# Problems in Binding Streptococcus ComD

The target is ComD, the histidine kinase of the competence regulon from Streptococcus; the chain shown may be one domain of it.

Target sequence: MDQLTNPILASFLSNRIVGTRSAHIDITINISPKFGEVPLSDLDLYQLLQTSDKAVLKHLRPDTKIHSSYLQMDHSQLFVVELPVLTDSVSKDKELNDLVKTLPNVDYRVGFHEGYLIQIIEVFEPGY

Starting minibinder, the first working design: MKIKLSEDEIDHIKRVAWIYAEHLIDSKNSNITPKEFEKKLEKILKKIYSYSESNNNNSADLLEDLLKELKELIKEEEE

Here is the predicted structure of the unmutated complex.
């Protein structure tokens, strides 16, 4: 739970609330009790989360409900975002993909399933 | 008191599990057919439903367990 008090997470949540208020967009975040410290610098983590948010905001519509999950895997963490979309044509966001390519321990996936876009970012422990 | 997962939380878990497994299959060049994948996913989801009914876990704990099991099942098909 160390990441719940992390200023980067607090800023990320605050920015979403402010930016979505007029659009009536709700955000639900579900954080694993086992979620550990992310092996990224504060700057890289901030940039990753901010760019990840930008990648999904282009799909936002009024009354959208976003589900977000922070998960602890054996040697990595997952940052999952899910939201409803009107199209079944989903591709990686260029800016996010370019950022992830500069981070050797980060993987980025996006997909579409049954009316929902699912974006998954995985941050691996160094050496795994 | 014990808290059951909502239908919305269960649907969220299913969708994330599907996308995560799909990318694992693609990244490992697995030969799993779409039908084989769906069967394995349904078996694991039945296990997660059973766990959620018997435990006070939040949806993140259950999603973690599901994704770890999917990795093992996909690894087994490659062997």
């Amino acid at each position: 739970m160390d990441q719940l008090t992390n200023p980067i997470l607090a800023s990320f949540l605050s920015n979403r609330i402010v930016g979505t208020r007029s659009a009536h967009i709700d955000i639900t975040i579900n954080i694993s009790p086992k979620f550990g410290e992310v092996p990224l610098s504060d700057l890289d983590l901030y940039q990753l989360l901010q760019t990840s948010d930008k990648a999904v905001l282009k799909h936002l519509r009024p009354d959208t409900k976003i589900h977000s999950s922070y998960l602890q895997m054996d040697h990595s963490q997952l940052f999952v975002v899910e939201l409803p979309v009107l199209t079944d044509s989903v591709s990686k966001d260029k800016e996010l993909n370019d950022l992830v390519k500069t981070l050797p321990n980060v993987d980025y996936r996006v997909g579409f399933h049954e009316g929902y876009l699912i974006q998954i970012i995985e941050v691996f422990e160094p050496g795994y | 008191m014990k808290i059951k997962l909502s239908e919305d939380e269960i649907d969220h878990i299913k969708r994330v599990a599907w996308i995560y497994a799909e990318h694992l299959i693609d990244s490992k060049n697995s030969n799993i057919t779409p039908k084989e994948f769906e069967k394995k996913l349904e078996k694991i989801l039945k296990k997660i439903y059973s766990y959620s009914e018997s435990n006070n876990n939040n949806s993140a704990d259950l999603l973690e367990d599901l994704l770890k099991e999917l990795k093992e099942l996909i690894k087994e098909e490659e062997e």

Structures and outcomes alike are computed; no experiment has tested them.

## W18→S/H23→S/E64→W

Problem: Two replacements on the binder's helix 1, W18→S and H23→S, are combined with E64→W on helix 3. How does predicted binding respond?

Solution: Computed binding goes down sharply, and the working design stays. Its W18 packs against and hydrogen-bonds to the target's H113, H23 touches R109, and E64 hydrogen-bonds to S32 and to the backbone of Q72. The variant is not placed reliably, so its new contacts can't be read. Losing E64's charge and polarity may contribute, but the three effects are not separated.

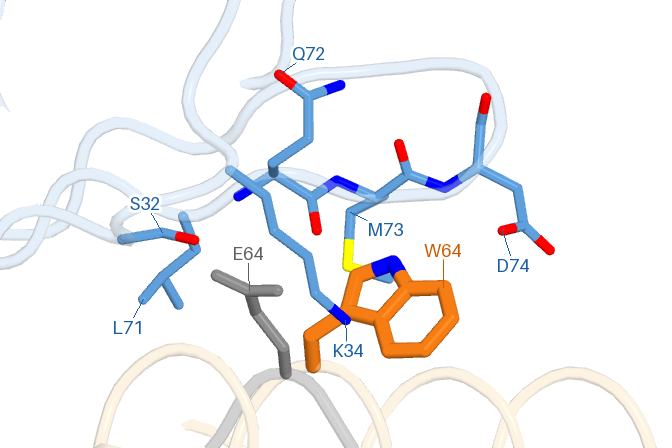
Close-up of E64→W near the target's S32, K34, L71, Q72, M73 and D74, with the old side chain gray, the new one orange and the target's residues blue. Dashes in these pictures mark polar contacts in a single prediction; only those that persist from model to model count as bonds in the text.

## R15→K/I19→N/L67→G/K68→M

Problem: Helix 1 takes R15→K and I19→N; helix 3 takes L67→G and K68→M. Does the interface hold?

Solution: The combination is predicted to be severely damaging, so none of it is kept. In the working design, R15 forms a salt bridge with the target's E82, I19 packs on G111, H113 and I118, L67 covers M73, and K68 pairs with D74. The variant has no dependable placement. One plausible factor is polar N19 replacing a greasy side chain, though any of the four could be responsible.

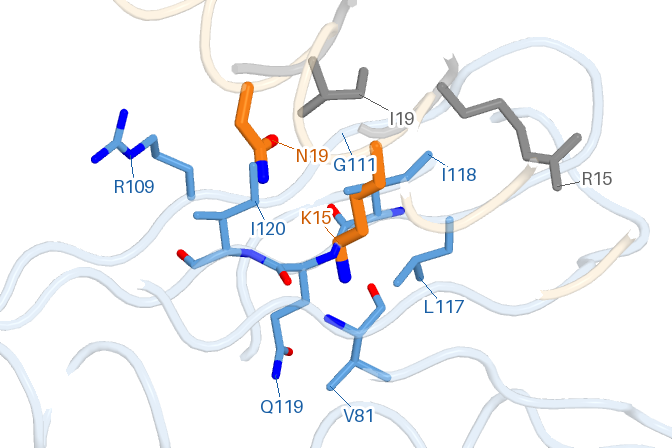
R15→K and I19→N, with the variant laid onto the earlier design's pose, near the target's R109, G111, I118 and I120.

## H12→W/L24→I/K68→R

Problem: H12→W and L24→I fall on helix 1, K68→R on helix 3. What do a large aromatic, a reshaped aliphatic and a swapped positive charge do together?

Solution: Predicted binding is essentially unchanged, and the working design is retained. H12 had touched the target's H67 and E82 and hydrogen-bonded to S69 and E82; W12 keeps only H67, by packing and a hydrogen bond. R68 preserves the salt bridge with D74, as its like charge would suggest. Residue 24 has no steady target contact either way.

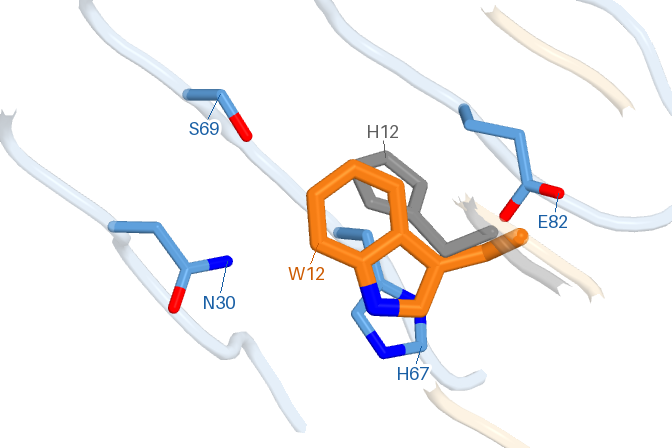
Close-up of H12→W near the target's N30, H67, S69 and E82.

## H12→K/L63→P

Problem: H12→K on helix 1 is paired with L63→P on helix 3. Can the binder accept both?

Solution: Computed binding falls heavily; the working design stands. H12 bonds to the target's S69 and E82, while L63 packs on L71. The model no longer settles on a trustworthy arrangement. Proline tends to disrupt helices, so P63 is a reasonable suspect, but K12 is not cleared.

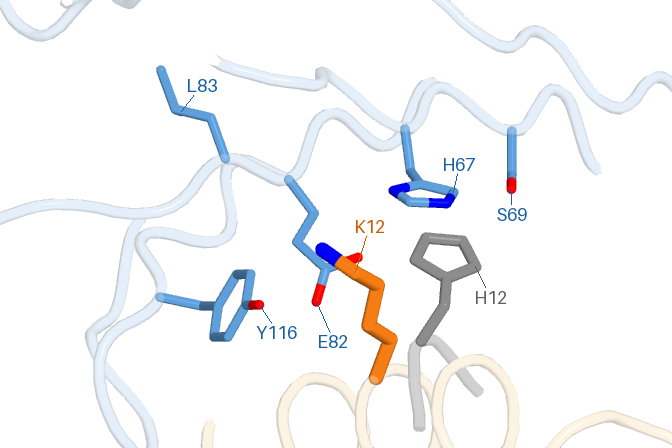
H12→K, with the variant laid onto the earlier design's pose, near the target's H67, S69, E82 and Y116.

## R15→Q/L67→A

Problem: R15→Q removes a charge from helix 1, and L67→A shortens a side chain on helix 3. What is the combined effect?

Solution: Predicted binding is greatly reduced, and both replacements are dropped. R15 had paired with the target's E82 and packed on H113, Y116 and I118; L67 had covered M73. Neutral Q15 cannot form that salt bridge, which probably matters, although A67 also offers less greasy surface. The variant's own contacts are too uncertain to read.

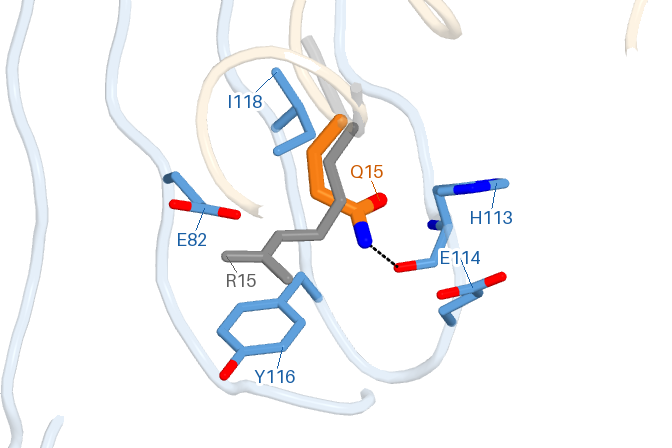
Close-up of R15→Q near the target's E82, H113, Y116 and I118.

## D8→E/H12→V/L63→D/K68→R

Problem: D8→E and H12→V alter helix 1, while L63→D and K68→R alter helix 3. Does the set help?

Solution: No: it is predicted to be badly damaging, and the working design is unchanged. D8 pairs with the target's K65, H12 bonds to S69 and E82, L63 packs on L71, and K68 pairs with D74. With no credible pose for the variant, blame stays shared. A charged D63 facing greasy L71 is one likely problem.

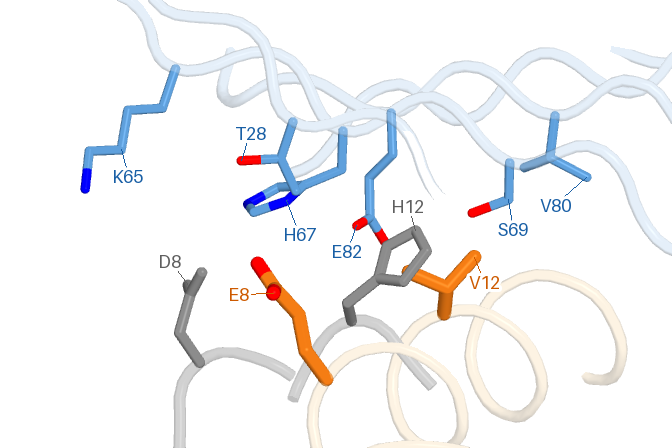
Close-up of D8→E and H12→V near the target's K65, H67, S69 and E82.

## H12→N/E64→W

Problem: H12→N on helix 1 accompanies E64→W on helix 3. Does a smaller polar residue at 12 suit a tryptophan at 64?

Solution: Computed binding goes down by a large margin, so neither replacement is carried forward. The contacts at stake are H12's with the target's H67, S69 and E82, and E64's with S32, L71 and Q72. Tryptophan cannot replace glutamate's negative charge, a possible factor, but the binder's placement is unreliable and N12 may share the cost.

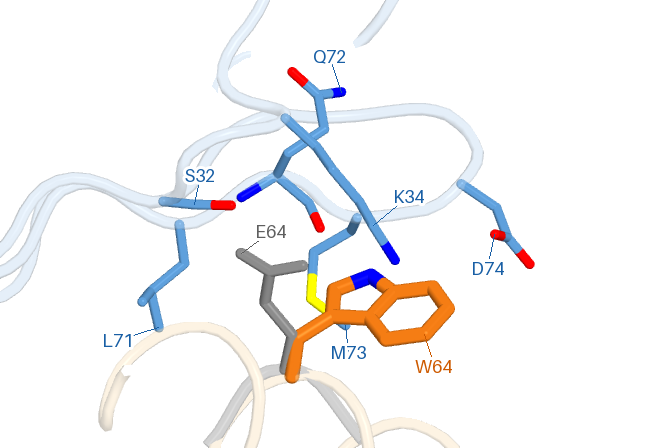
Close-up of E64→W near the target's S32, K34, L71 and Q72.

## I19→V/S59→V

Problem: I19→V trims helix 1; S59→V swaps a polar side chain for a greasy one on helix 3. What follows?

Solution: Predicted binding is improved, and both replacements enter the working design. V19 still packs on the target's G111 and I118 but loses H113. V59 packs on N30, where S59 had hydrogen-bonded. The smaller V19 evidently keeps enough greasy contact, though the listed contacts don't explain the gain or divide it between the two.

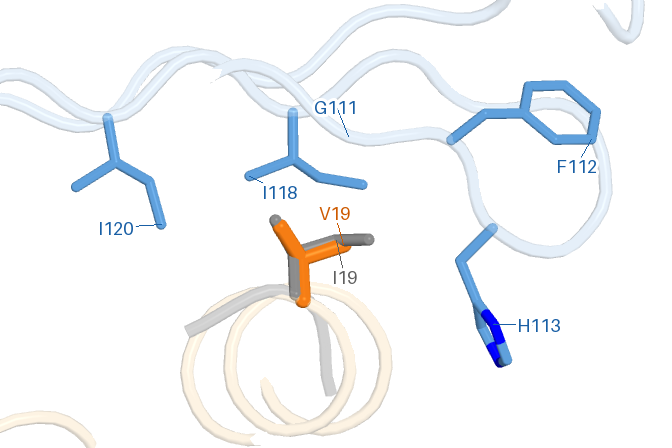
Close-up of I19→V near the target's G111, H113, I118 and I120.

## R15→M/V59→Y/A60→K/D61→F

Problem: R15→M on helix 1 meets V59→Y, A60→K and D61→F on helix 3. Do bulkier side chains pay off?

Solution: They are predicted to be very damaging here, and the working design keeps its residues. K60 gains contacts with the target's I31 and P33, and Y59 and F61 still touch N30 and P33. But M15 cannot form the salt bridge with E82, and D8 loses its own with K65. Lost charge pairing may outweigh the added contact.

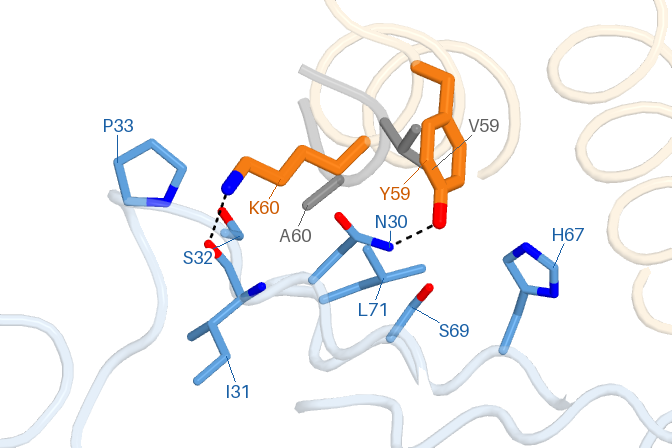
Close-up of V59→Y and A60→K near the target's N30, I31, S32 and P33.

## R15→K/V16→I/A60→V/L63→F

Problem: Helix 1 receives R15→K and V16→I; helix 3 receives A60→V and L63→F. Are these mostly conservative changes harmless?

Solution: Computed binding drops steeply, leaving the working design in place. K15 still packs on the target's E82, H113, Y116 and I118 but has no salt bridge with E82. I16, V60 and F63 keep their neighbors, while D8 loses K65 and V59 loses N30. The added bulk may disturb the fit; the contacts alone don't account for so large a fall.

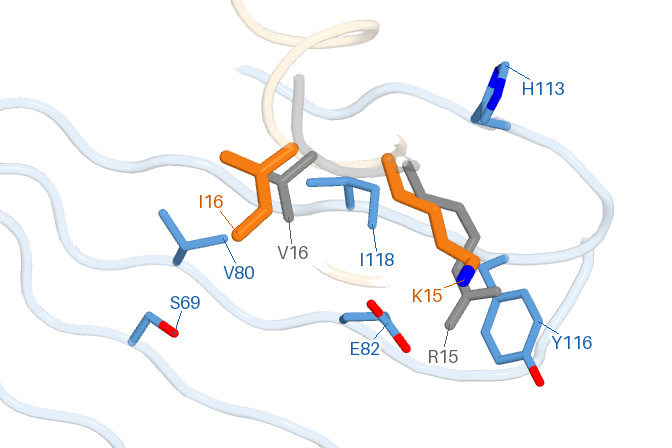
Close-up of R15→K and V16→I near the target's V80, E82, H113 and I118.

## H12→K/V16→Y/E64→D

Problem: H12→K and V16→Y change helix 1, and E64→D shortens an acid on helix 3. Is keeping the charge at 64 enough?

Solution: Predicted binding is strongly reduced, and the working design remains. H12 meets the target's H67 and E82, V16 packs on V80, and E64 reaches S32, K34, L71 and Q72. The variant's pose is not convincing. D64 has the right charge but a shorter reach, and Y16 is much larger than valine; either could contribute.

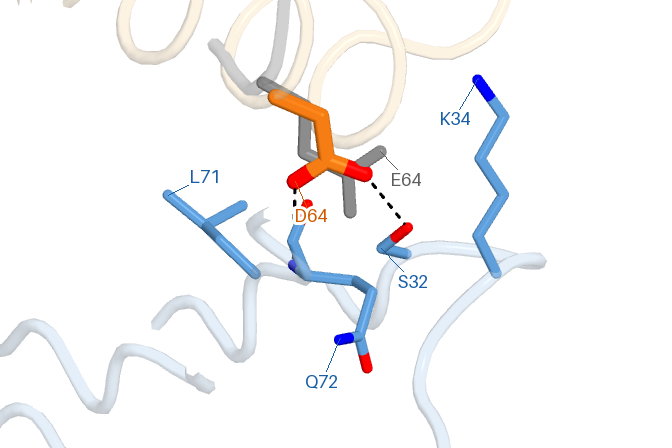
Close-up of E64→D near the target's S32, K34, L71 and Q72.

## K14→E/S27→E/D61→E

Problem: K14→E and S27→E add negative charge to helix 1, while D61→E lengthens an acid on helix 3. Does the surface tolerate this?

Solution: Computed binding goes up, and all three replacements join the working design. E61 still packs on the target's P33. Residue 14 has no steady target contact before or after, and E27 sits near like-charged D107. H12 regains S69, but E64 loses its salt bridge with K34. These contacts leave the improvement unexplained.

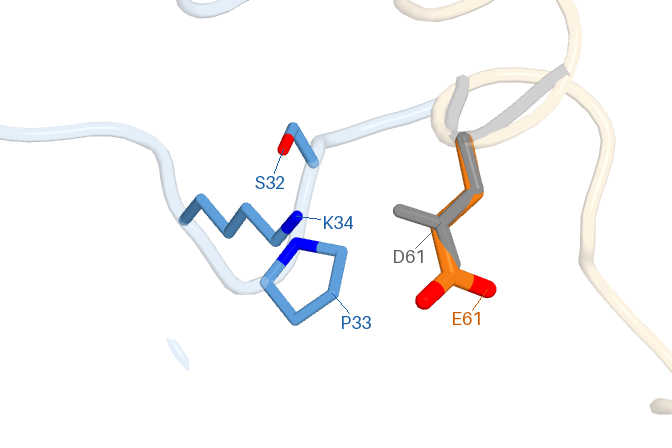
Close-up of D61→E near the target's S32, P33 and K34.

## H12→R/V16→T/W18→F/V59→P

Problem: H12→R, V16→T and W18→F lie on helix 1, V59→P on helix 3. How much does this broad change cost?

Solution: The set is predicted to be tolerated, without enough difference to displace the working design. R12 still meets the target's H67 and E82, T16 stays on V80, and F18 stays on H113, where an aromatic ring is retained. P59 loses N30, and D8 loses its salt bridge with K65. Any individual gains or losses could be cancelling.

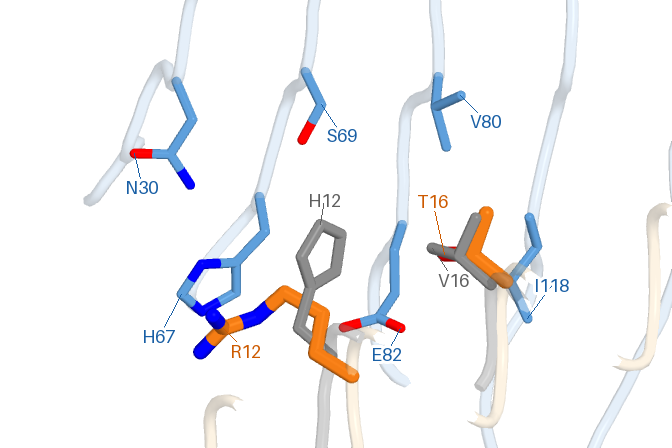
Close-up of H12→R and V16→T near the target's H67, S69, V80 and E82.

## H23→N/V59→N

Problem: H23→N on helix 1 is tried with V59→N on helix 3. Do two asparagines make a difference?

Solution: Predicted binding is about level, and the working design is not replaced. N23 still packs on the target's R109 but leaves V110; N59 keeps only a faint contact with N30. The smaller contacts appear affordable in this pairing.

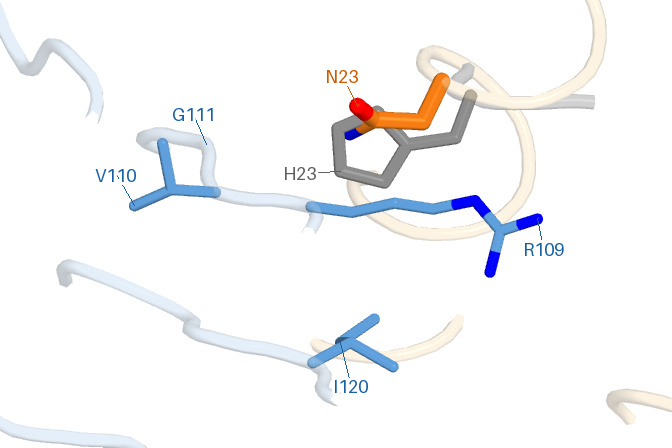
Close-up of H23→N near the target's R109, V110, G111 and I120.

## H23→Q/K68→H

Problem: H23→Q changes helix 1 and K68→H changes helix 3. Can other polar side chains serve?

Solution: They are predicted to be tolerated, with no clear advantage, so neither is adopted. Q23 packs on the target's R109 and hydrogen-bonds to the backbone of V110. H68 has only marginal contact with M73 and D74, where K68 had a salt bridge. The gain at 23 may offset the loss at 68.

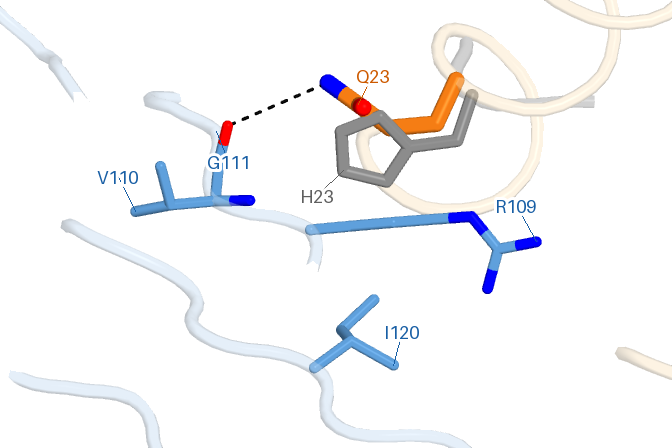
Close-up of H23→Q near the target's R109, V110, G111 and I120.

## Y20→F/E61→Q/L63→F/E64→P

Problem: Y20→F is on helix 1; E61→Q, L63→F and E64→P are close together on helix 3. What is their joint effect?

Solution: Computed binding goes down, a plain loss, and the working design stays. F20 leaves the target's L78, while Q61 and F63 keep P33 and L71. P64 still packs on L71 and Q72 but loses the hydrogen bonds to S32 and the backbone of Q72. Losing glutamate's polar side chain is a likely contributor, not an isolated cause.

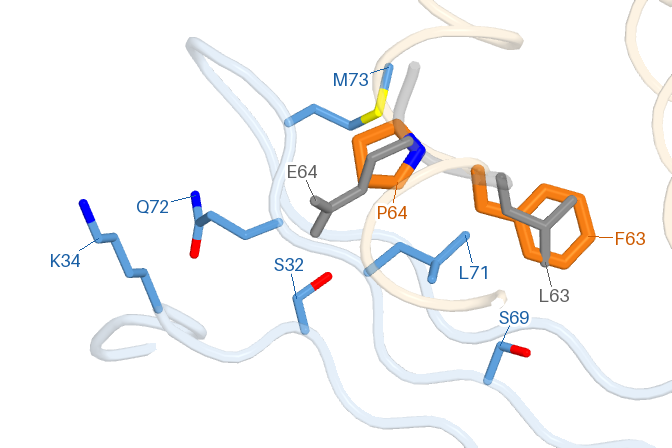
Close-up of L63→F and E64→P near the target's S32, L71, Q72 and M73.

## Y20→H/A60→L/E61→T/L63→K

Problem: Y20→H on helix 1 joins A60→L, E61→T and L63→K on helix 3. Does the binding mode survive?

Solution: The variant is predicted to be severely damaging, and nothing is carried forward. The pose shifts: L60, T61 and K63 all lose steady target contact, and E64 loses S32 and L71. H20 gains a hydrogen bond to the target's R109, which doesn't compensate. Charged K63 is poorly suited to greasy L71, perhaps helping to loosen helix 3.

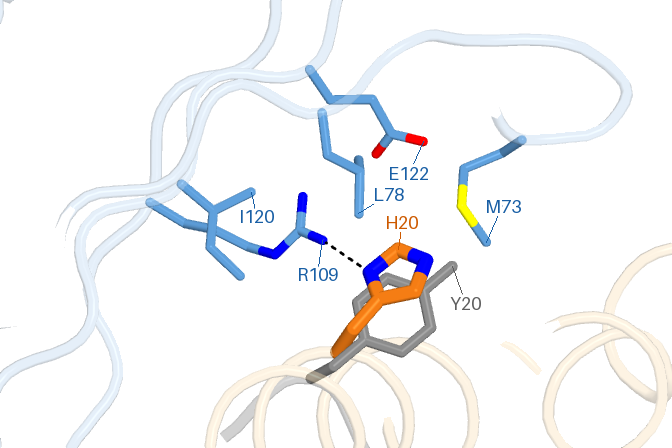
Close-up of Y20→H near the target's L78, R109, I120 and E122.

## V16→T/W18→F/H23→N/K68→E

Problem: V16→T, W18→F and H23→N are combined on helix 1, with K68→E on helix 3. Can reversing the charge beside the target's D74 be affordable?

Solution: Predicted binding is improved, and all four replacements are kept. T16, F18 and N23 hold V80, H113 and R109. E68 packs on M73 and D74 and hydrogen-bonds to D74's backbone, which may offset the nearby like charge. E64 also regains its salt bridge with K34. Which replacement brings the gain remains unresolved.

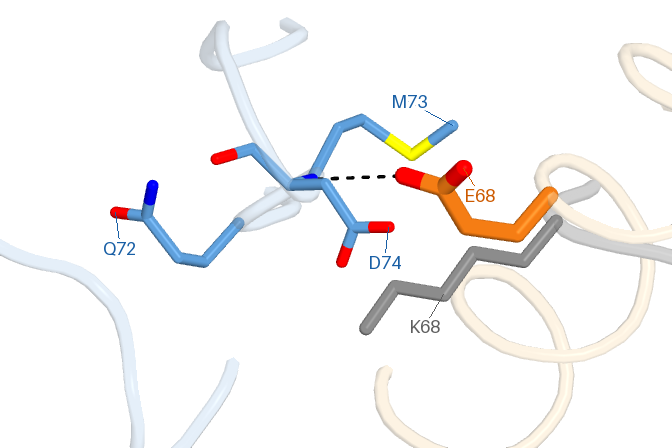
Close-up of K68→E near the target's Q72, M73 and D74.

## The final design

The last working design is the overall best, with a large predicted improvement over the start.

Final sequence: MKIKLSEDEIDHIERTAFVYAENLIDEKNSNITPKEFEKKLEKILKKIYSYSESNNNNVAELLEDLLEELKELIKEEEE

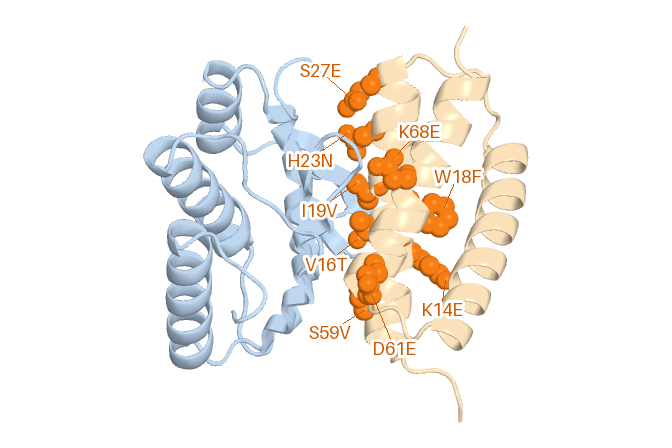
The whole final complex, with the target pale blue, the binder pale orange and the side chains that differ from the start shown as orange spheres.

## What this target wants from a binder

The predictions favor a charged and polar frame around greasy contacts. On helix 1, they favor keeping R15 opposite the target's E82: K, Q and M all appear in strongly weakened variants, though never alone. D8 complements K65. Position 12 accepts W or R in some combinations, while K, N and V occur only in losing ones.

Position 19 favors a modest greasy side chain such as V against G111 and I118; N appears in a failed set. T at 16, F at 18 and N at 23 are compatible with the best prediction, whereas bulkier I or Y at 16 and S at 18 or 23 accompany losses. Y20 is best left alone on present evidence.

On helix 3, the predictions favor L63 against L71, L67 against M73, and E64 for its polar contacts with S32 and Q72. Every replacement tried at these three positions belongs to a weakened variant. Small A60 and acidic E61 also look prudent, and V59 suits N30, though N and P there are tolerated in combination. Position 68 is more permissive: R or H can be neutral, and E belongs to the best design.

Avoid giving up R15's or E64's charge, placing charge against L71, or putting proline at 63 or 64. Because the edits came in groups, these are cautious preferences, not proven single-residue rules.